# Stepwise mutation of a minibinder against a heme-binding protein

The target is a heme-binding protein from Paracoccaceae.

Target sequence: MDGVAAQTLDFAVDKAFTAATMRRSTLDFCVRMNSTDERRAGLANRHRLITWEGGLPIVHNGIIVGGVGVSGVQGHEDVECAQAALHSLGLGNGT

Starting binder: PPPPRRVIVFPVDDDEVAELIIRRLRELARREPNPVFLVEAGDEVVLVAGDVIYVLLRRRRRRRQ

This is the structural model for those sequences.
């Protein structure tokens, strides 16, 4: 393992997992979680859910089939990278 | 050691989409002018190319939806 650090990989995994399981971008998930105290408390009990942008759901034929998560740069750049990755694959992102 | 390196992770539970991503990763590896590291191991595919690490995590659908 070089200096990229396990944290960058872990963050990317968490972003992808959050987007896939919450069926929305991690940014949209963040917005929803700040909408009520009840939702915020529910998030505190989950280990892999993350509200940092850079995660997008993968949509194929109208169905969410997974997620993509990007880390290593700033948040909006991570989202742009995730969008570009899905676009190059011909896949939708549900945003 | 130069940071940062981007990490892009794809956990997917659809075989068709997983195969699409694998084909794309193989294409990226072939087109990369610098040396690459590509490993395909069971439910994981890792490609290191340039400043990017791509990770595909294939998930078997064993859970109810």

Every structure and change in binding described here is a computed prediction rather than a measurement.

Step 1. The binder's first strand takes two mutations: I to L at position 8 and V to E at position 9. I8 rests against target V70 and C81, while V9 meets target A12 and V13 and shares a backbone hydrogen bond with G69. Note that the pair is expected to weaken the complex greatly, so the starting design remains the current lead. No reliable pose emerges. Burying a charge against nonpolar residues is a plausible cause, though neither mutation is tested alone.

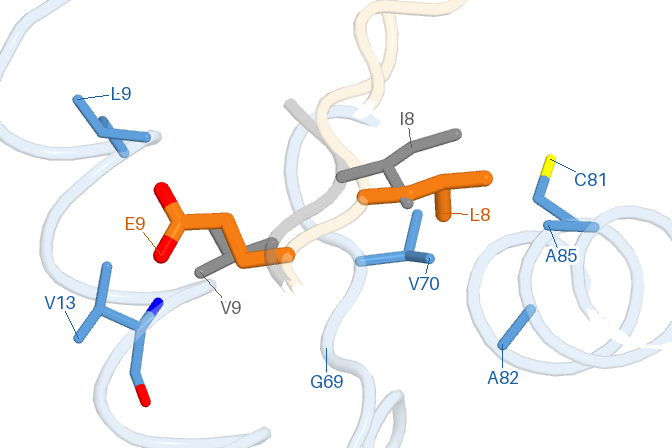
V to E at position 9 and I to L at position 8 near target V13, V70 and C81, with old side chains gray, new ones orange and target residues blue. Only one of the repeated predictions is pictured each time, with dashes for its possible hydrogen bonds; the description keeps to bonds found in a majority of the models.

Step 2. P becomes Q at loop position 4, which grazes target G72, and V becomes N at strand position 7, which sits against target T8, L9 and A12 and hydrogen-bonds to S71 through the backbone. The prediction is that this may render the binder less potent at binding than the current lead, and both are dropped. The pose is uncertain, but polar asparagine may suit this largely nonpolar patch poorly.

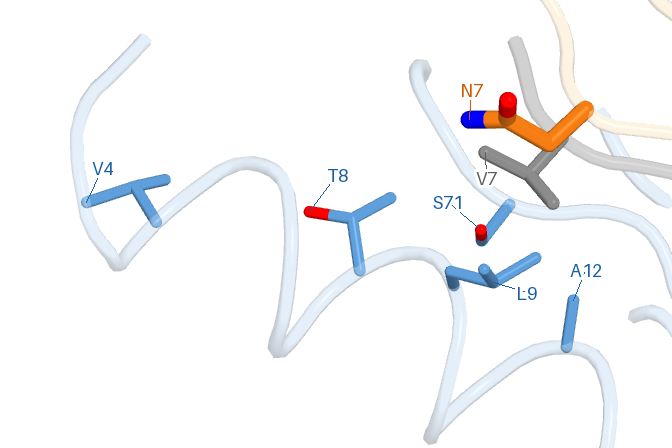
V to N at position 7, beside target T8, L9 and A12.

Step 3. R becomes H at strand position 6, and I becomes L at position 21 in the first helix. The old residues touch target V73 and L89, respectively. Relative to the current lead, the modelled variant probably binds worse and is set aside. Without a dependable pose, contacts cannot apportion the loss.

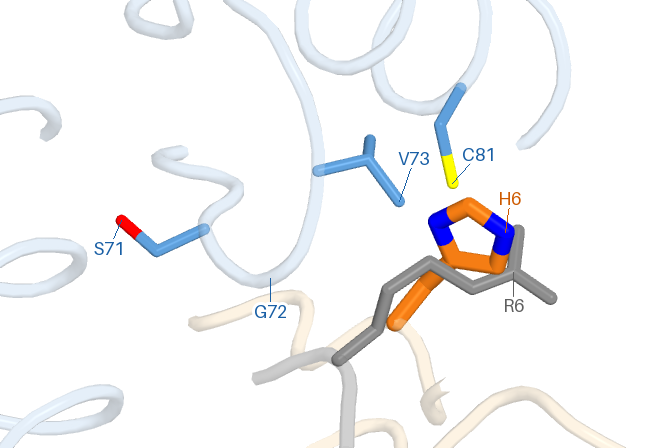
R to H at position 6, near target G72, V73 and C81.

Step 4. R to H at position 6, next to target V73, now comes alone. In this model, it appears to leave the binder worse at binding, so R6 stays. H6 touches target V73 and C81, and binder I8 gains target A85. These added contacts do not explain the loss.

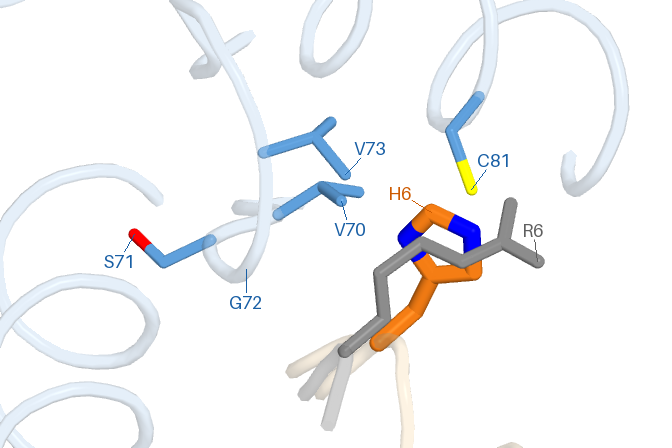
R to H at position 6, among target V70, V73 and C81.

Step 5. V becomes Y at strand position 12, and E becomes H at helix position 16. V12 only brushes target I58, V65 and G66, as E16 does target H60. Carrying both, the binder forms a predicted interaction far weaker than that of the current lead, and neither is kept. No trustworthy pose results; crowding by tyrosine or loss of the negative charge could be responsible.

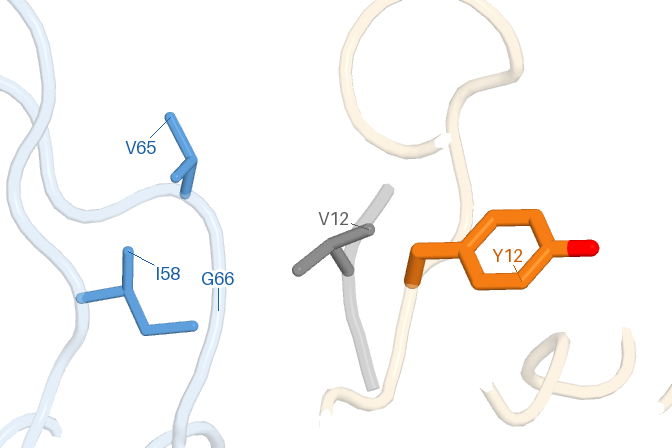
V to Y at position 12, beside target I58, V65 and G66.

Step 6. R becomes T at loop position 5, which skims target S71 and G72. This mutation is expected to leave the complex essentially unchanged, and the current lead stands. T5 lightly touches the same residues and target V73, suggesting that this position contributes little.

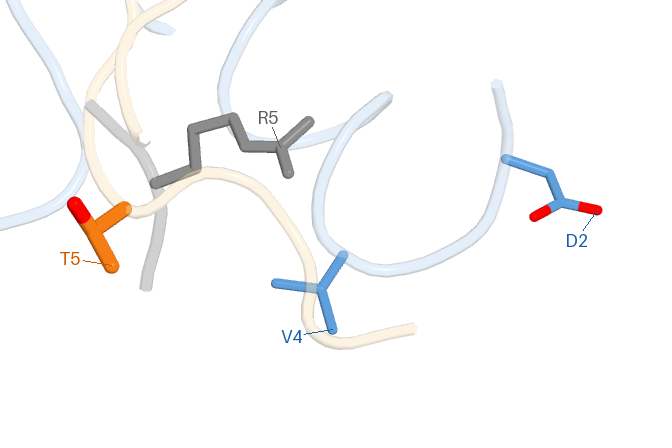
R to T at position 5, with target D2 and V4.

Step 7. R to H at position 5, near target S71 and G72, accompanies F to L at strand position 10, where the ring lies against target V68 and L89. As modelled, the pair may leave the binder about as potent at binding as the current lead, and it is not adopted. H5 meets target G3, binder I8 gains target A85, and L10 retains both of the ring's partners. Another hydrophobic side chain can apparently serve here.

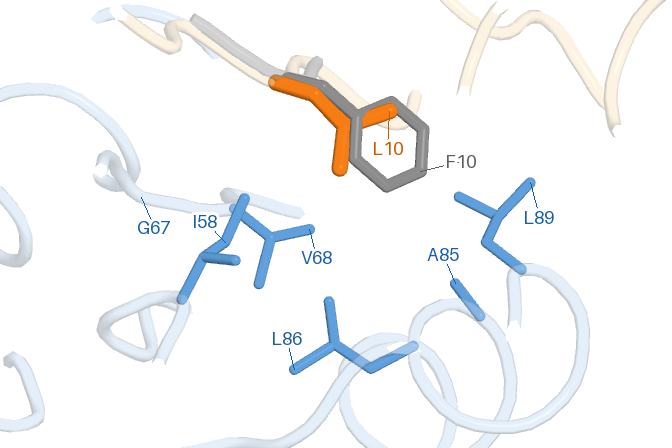
F to L at position 10, among target V68, A85 and L89.

Step 8. F becomes R at position 10, replacing the ring beside target V68 and L89. Relative to the current lead, the computed variant probably binds far worse and is discarded. It cannot be placed reliably. Given the tolerance for leucine, the likely problem is a charge in a hydrophobic site.

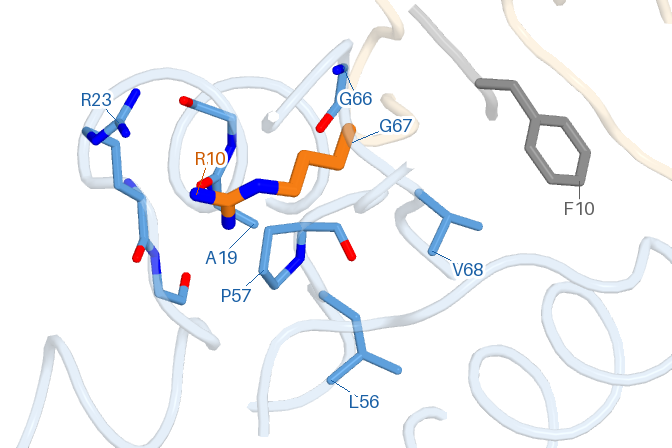
F to R at position 10, overlaid on the earlier pose, with target R23, R24 and V68.

Step 9. V becomes K at position 7, and I becomes Q at position 8. V7 contacts target T8, L9 and A12, and I8 contacts target V70 and C81. With these mutations, the binder's predicted interaction is much weaker than that of the current lead, which stays. There is no convincing pose, perhaps because two nonpolar contacts turn polar at once.

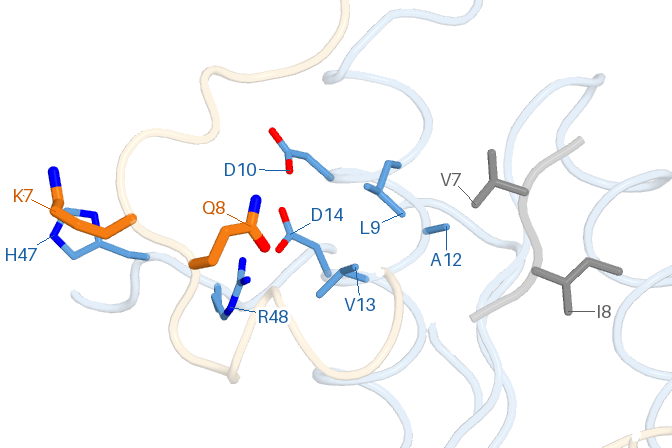
V to K at position 7 and I to Q at position 8, overlaid on the earlier pose, with target L9, A12 and V13.

Step 10. I becomes V at position 8, against target V70 and C81, and V becomes P at position 12, loosely beside target I58, V65 and G66. The pair is expected to weaken the complex and is not retained. The binder sits differently: P12 touches target V65, while V8 takes over V9's target partners, A12, V13 and G69. This suggests a slipped strand, possibly because proline lacks a backbone hydrogen-bond donor or valine fills the old site less well.

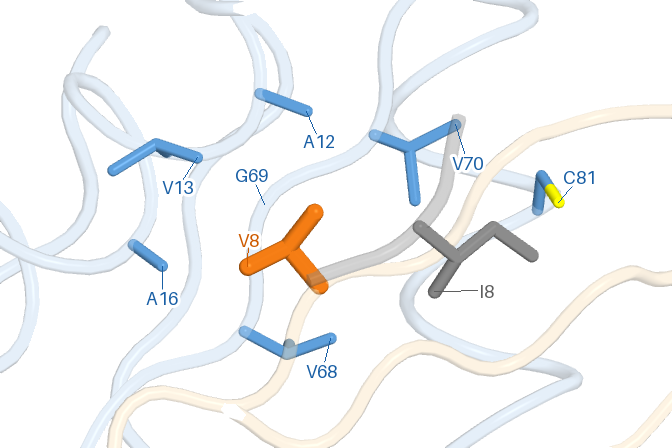
I to V at position 8, with target A12, V13, G69 and V70.

Step 11. V becomes H at position 9, against target A12 and V13, and V becomes S at position 55 in the fourth strand, which grazes target L9. By prediction, these mutations may render the binder more potent at binding, and both enter the current lead. H9 preserves valine's contacts, including the backbone bond to target G69, while S55 makes no lasting contact. The contacts alone do not explain the gain.

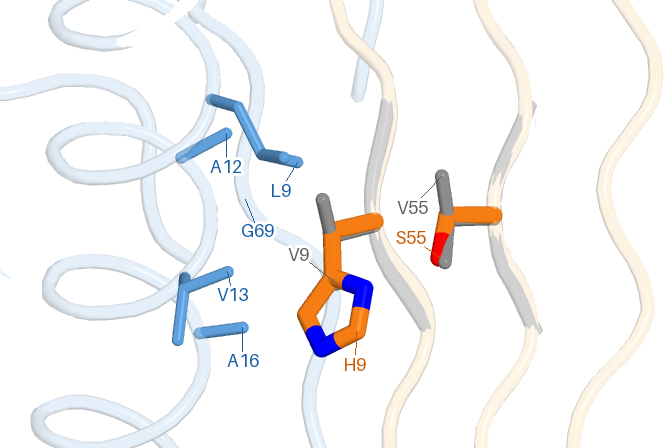
V to H at position 9 and V to S at position 55, with target L9, A12 and V13.

Step 12. L becomes R at helix position 20, which in the current lead only brushes target L89 and L91. Relative to that lead, the modelled variant probably binds about the same, so L20 stays. R20 leans on target L89 and hydrogen-bonds to the backbone of L89 and G90. Such bonds may merely replace bonds to water.

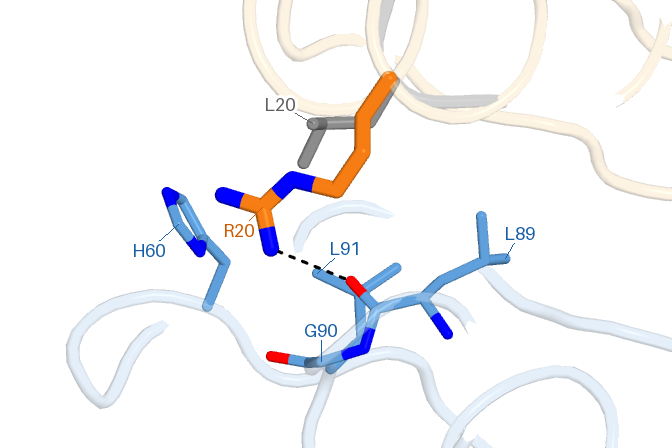
L to R at position 20, near target L89, G90 and L91.

Step 13. F to Y at position 10 joins L to R at position 20. F10 now rests on target V68, and L20 skims target L89 and L91. In this model, the pair appears to leave the binder better at binding, and both are carried forward. Y10 reaches target V68 and L89, while R20 touches L89 and bonds to its backbone. Since arginine alone changes little, tyrosine probably makes the difference through fuller packing, though it may need R20 alongside.

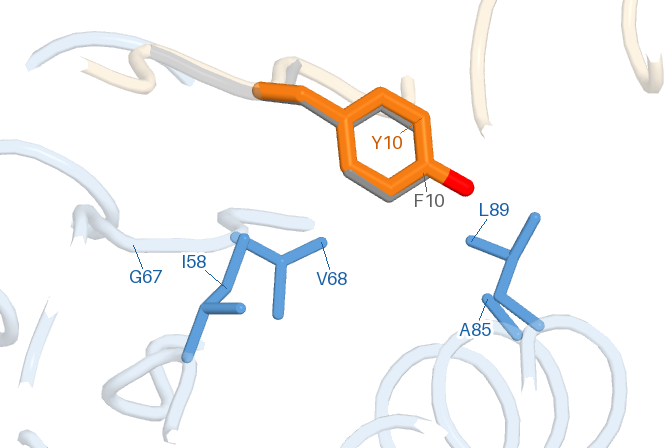
F to Y at position 10, among target V68, A85 and L89.

Step 14. H returns to V at position 9, where histidine contacts target A12, V13 and G69. Carrying valine, the binder forms a predicted interaction far weaker than that of the current lead, so H9 stays. No reliable pose shows why, but this single mutation indicates that histidine matters in this background. Its larger ring may fill the site better.

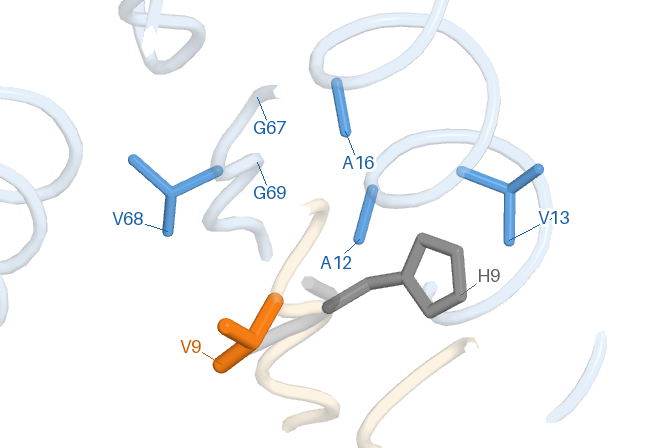
H to V at position 9, overlaid on the earlier pose, with target A12, V13 and G69.

Step 15. H to V at position 9, beside target A12 and V13, is paired with I to Q at position 53, where the fourth strand touches target M1. Together they are expected to weaken the complex, and neither is kept. The binder shifts, leaving V9 just brushing target I58, G67 and V68, and Q53 without a stable partner. This fits a role for H9 in seating the strand, although Q53's share is unknown.

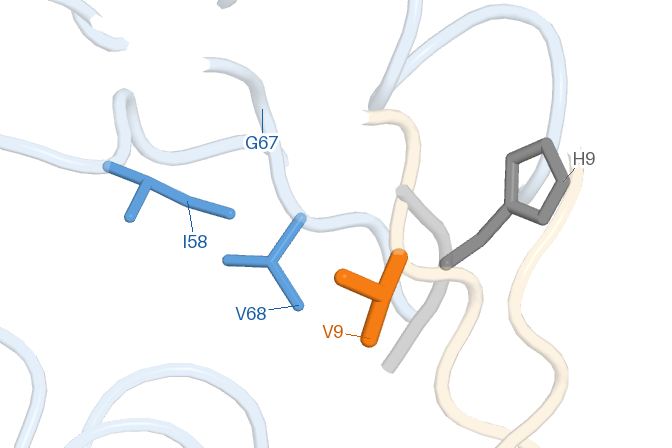
H to V at position 9, with the old binder overlaid on the new pose, near target I58, G67 and V68.

Step 16. P becomes E at strand position 11, where proline lies against target A16 and G67 and shares a backbone hydrogen bond with G67. As computed, this may render the binder more potent at binding, and E11 joins the current lead. It keeps the hydrogen bond but loses the packing. Proline fits strands poorly, so a less constrained backbone may account for the gain.

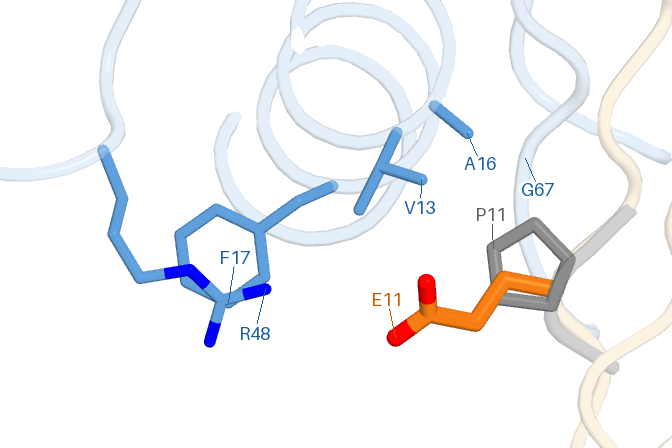
P to E at position 11, near target A16, R48 and G67.

Step 17. V becomes Y at position 7, against target T8, L9 and A12, and R becomes W at loop position 63, which has no persistent target contact. Relative to the current lead, the modelled variant probably binds about the same and is not adopted. Y7 keeps target T8, L9 and the S71 bond but loses A12. W63 meets target F17, A20, T21, V65 and G66, and binder D13 settles against V65. The mutations may offset each other, or the new contacts may add little.

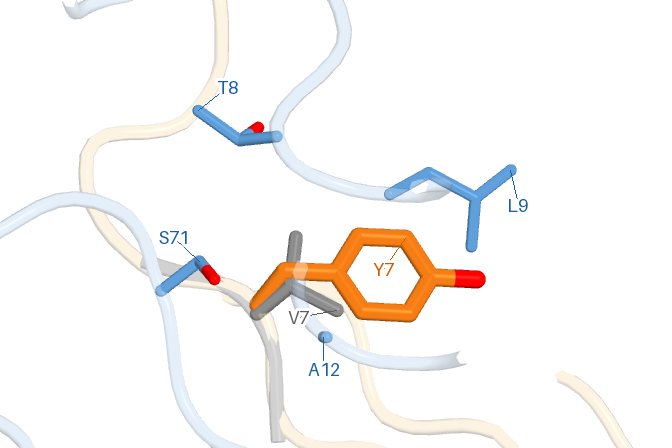
V to Y at position 7, beside target T8, L9, A12 and S71.

The best design overall comes from step 16 and is predicted to bind far better than the start, with a confidently modelled interface. It carries V to H at position 9, F to Y at 10, P to E at 11, L to R at 20 and V to S at 55.

Final binder: PPPPRRVIHYEVDDDEVAERIIRRLRELARREPNPVFLVEAGDEVVLVAGDVIYSLLRRRRRRRQ

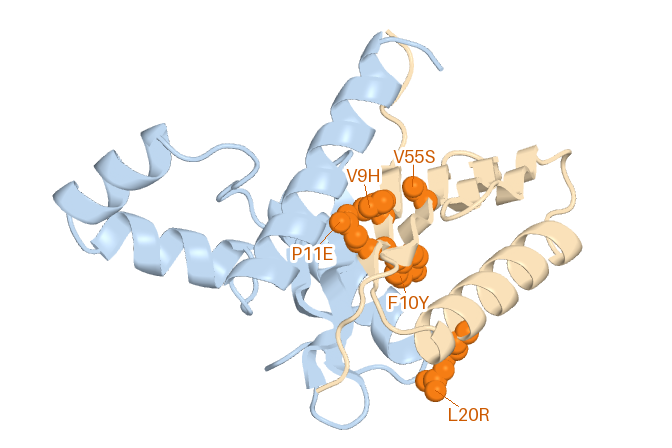
The whole final complex, with the target pale blue, the binder pale orange and side chains that differ from the start as orange spheres.

The predictions favor a binder strand that pairs with the target's, with backbone bonds from binder positions 7, 9, 11 and 13 to target S71, G69, G67 and V65. Along it, they prefer arginine over histidine at 6, a hydrophobic residue at 7, isoleucine at 8 against target V70 and C81, histidine at 9 against target A12 and V13, tyrosine at 10 against target V68 and L89, and glutamate over proline at 11.

The binder's helix completes the modelled interface: E16 hydrogen-bonds to target H60, nonpolar V17 meets target H60, V65 and L91, and R20, I21 and R24 gather around target L89. The predictions disfavor arginine at binder position 10 and a return to valine at 9. Less certainly, because the mutations come in pairs, they also argue against strongly polar residues at 7 and 8, glutamate at 9, and tyrosine or proline at 12.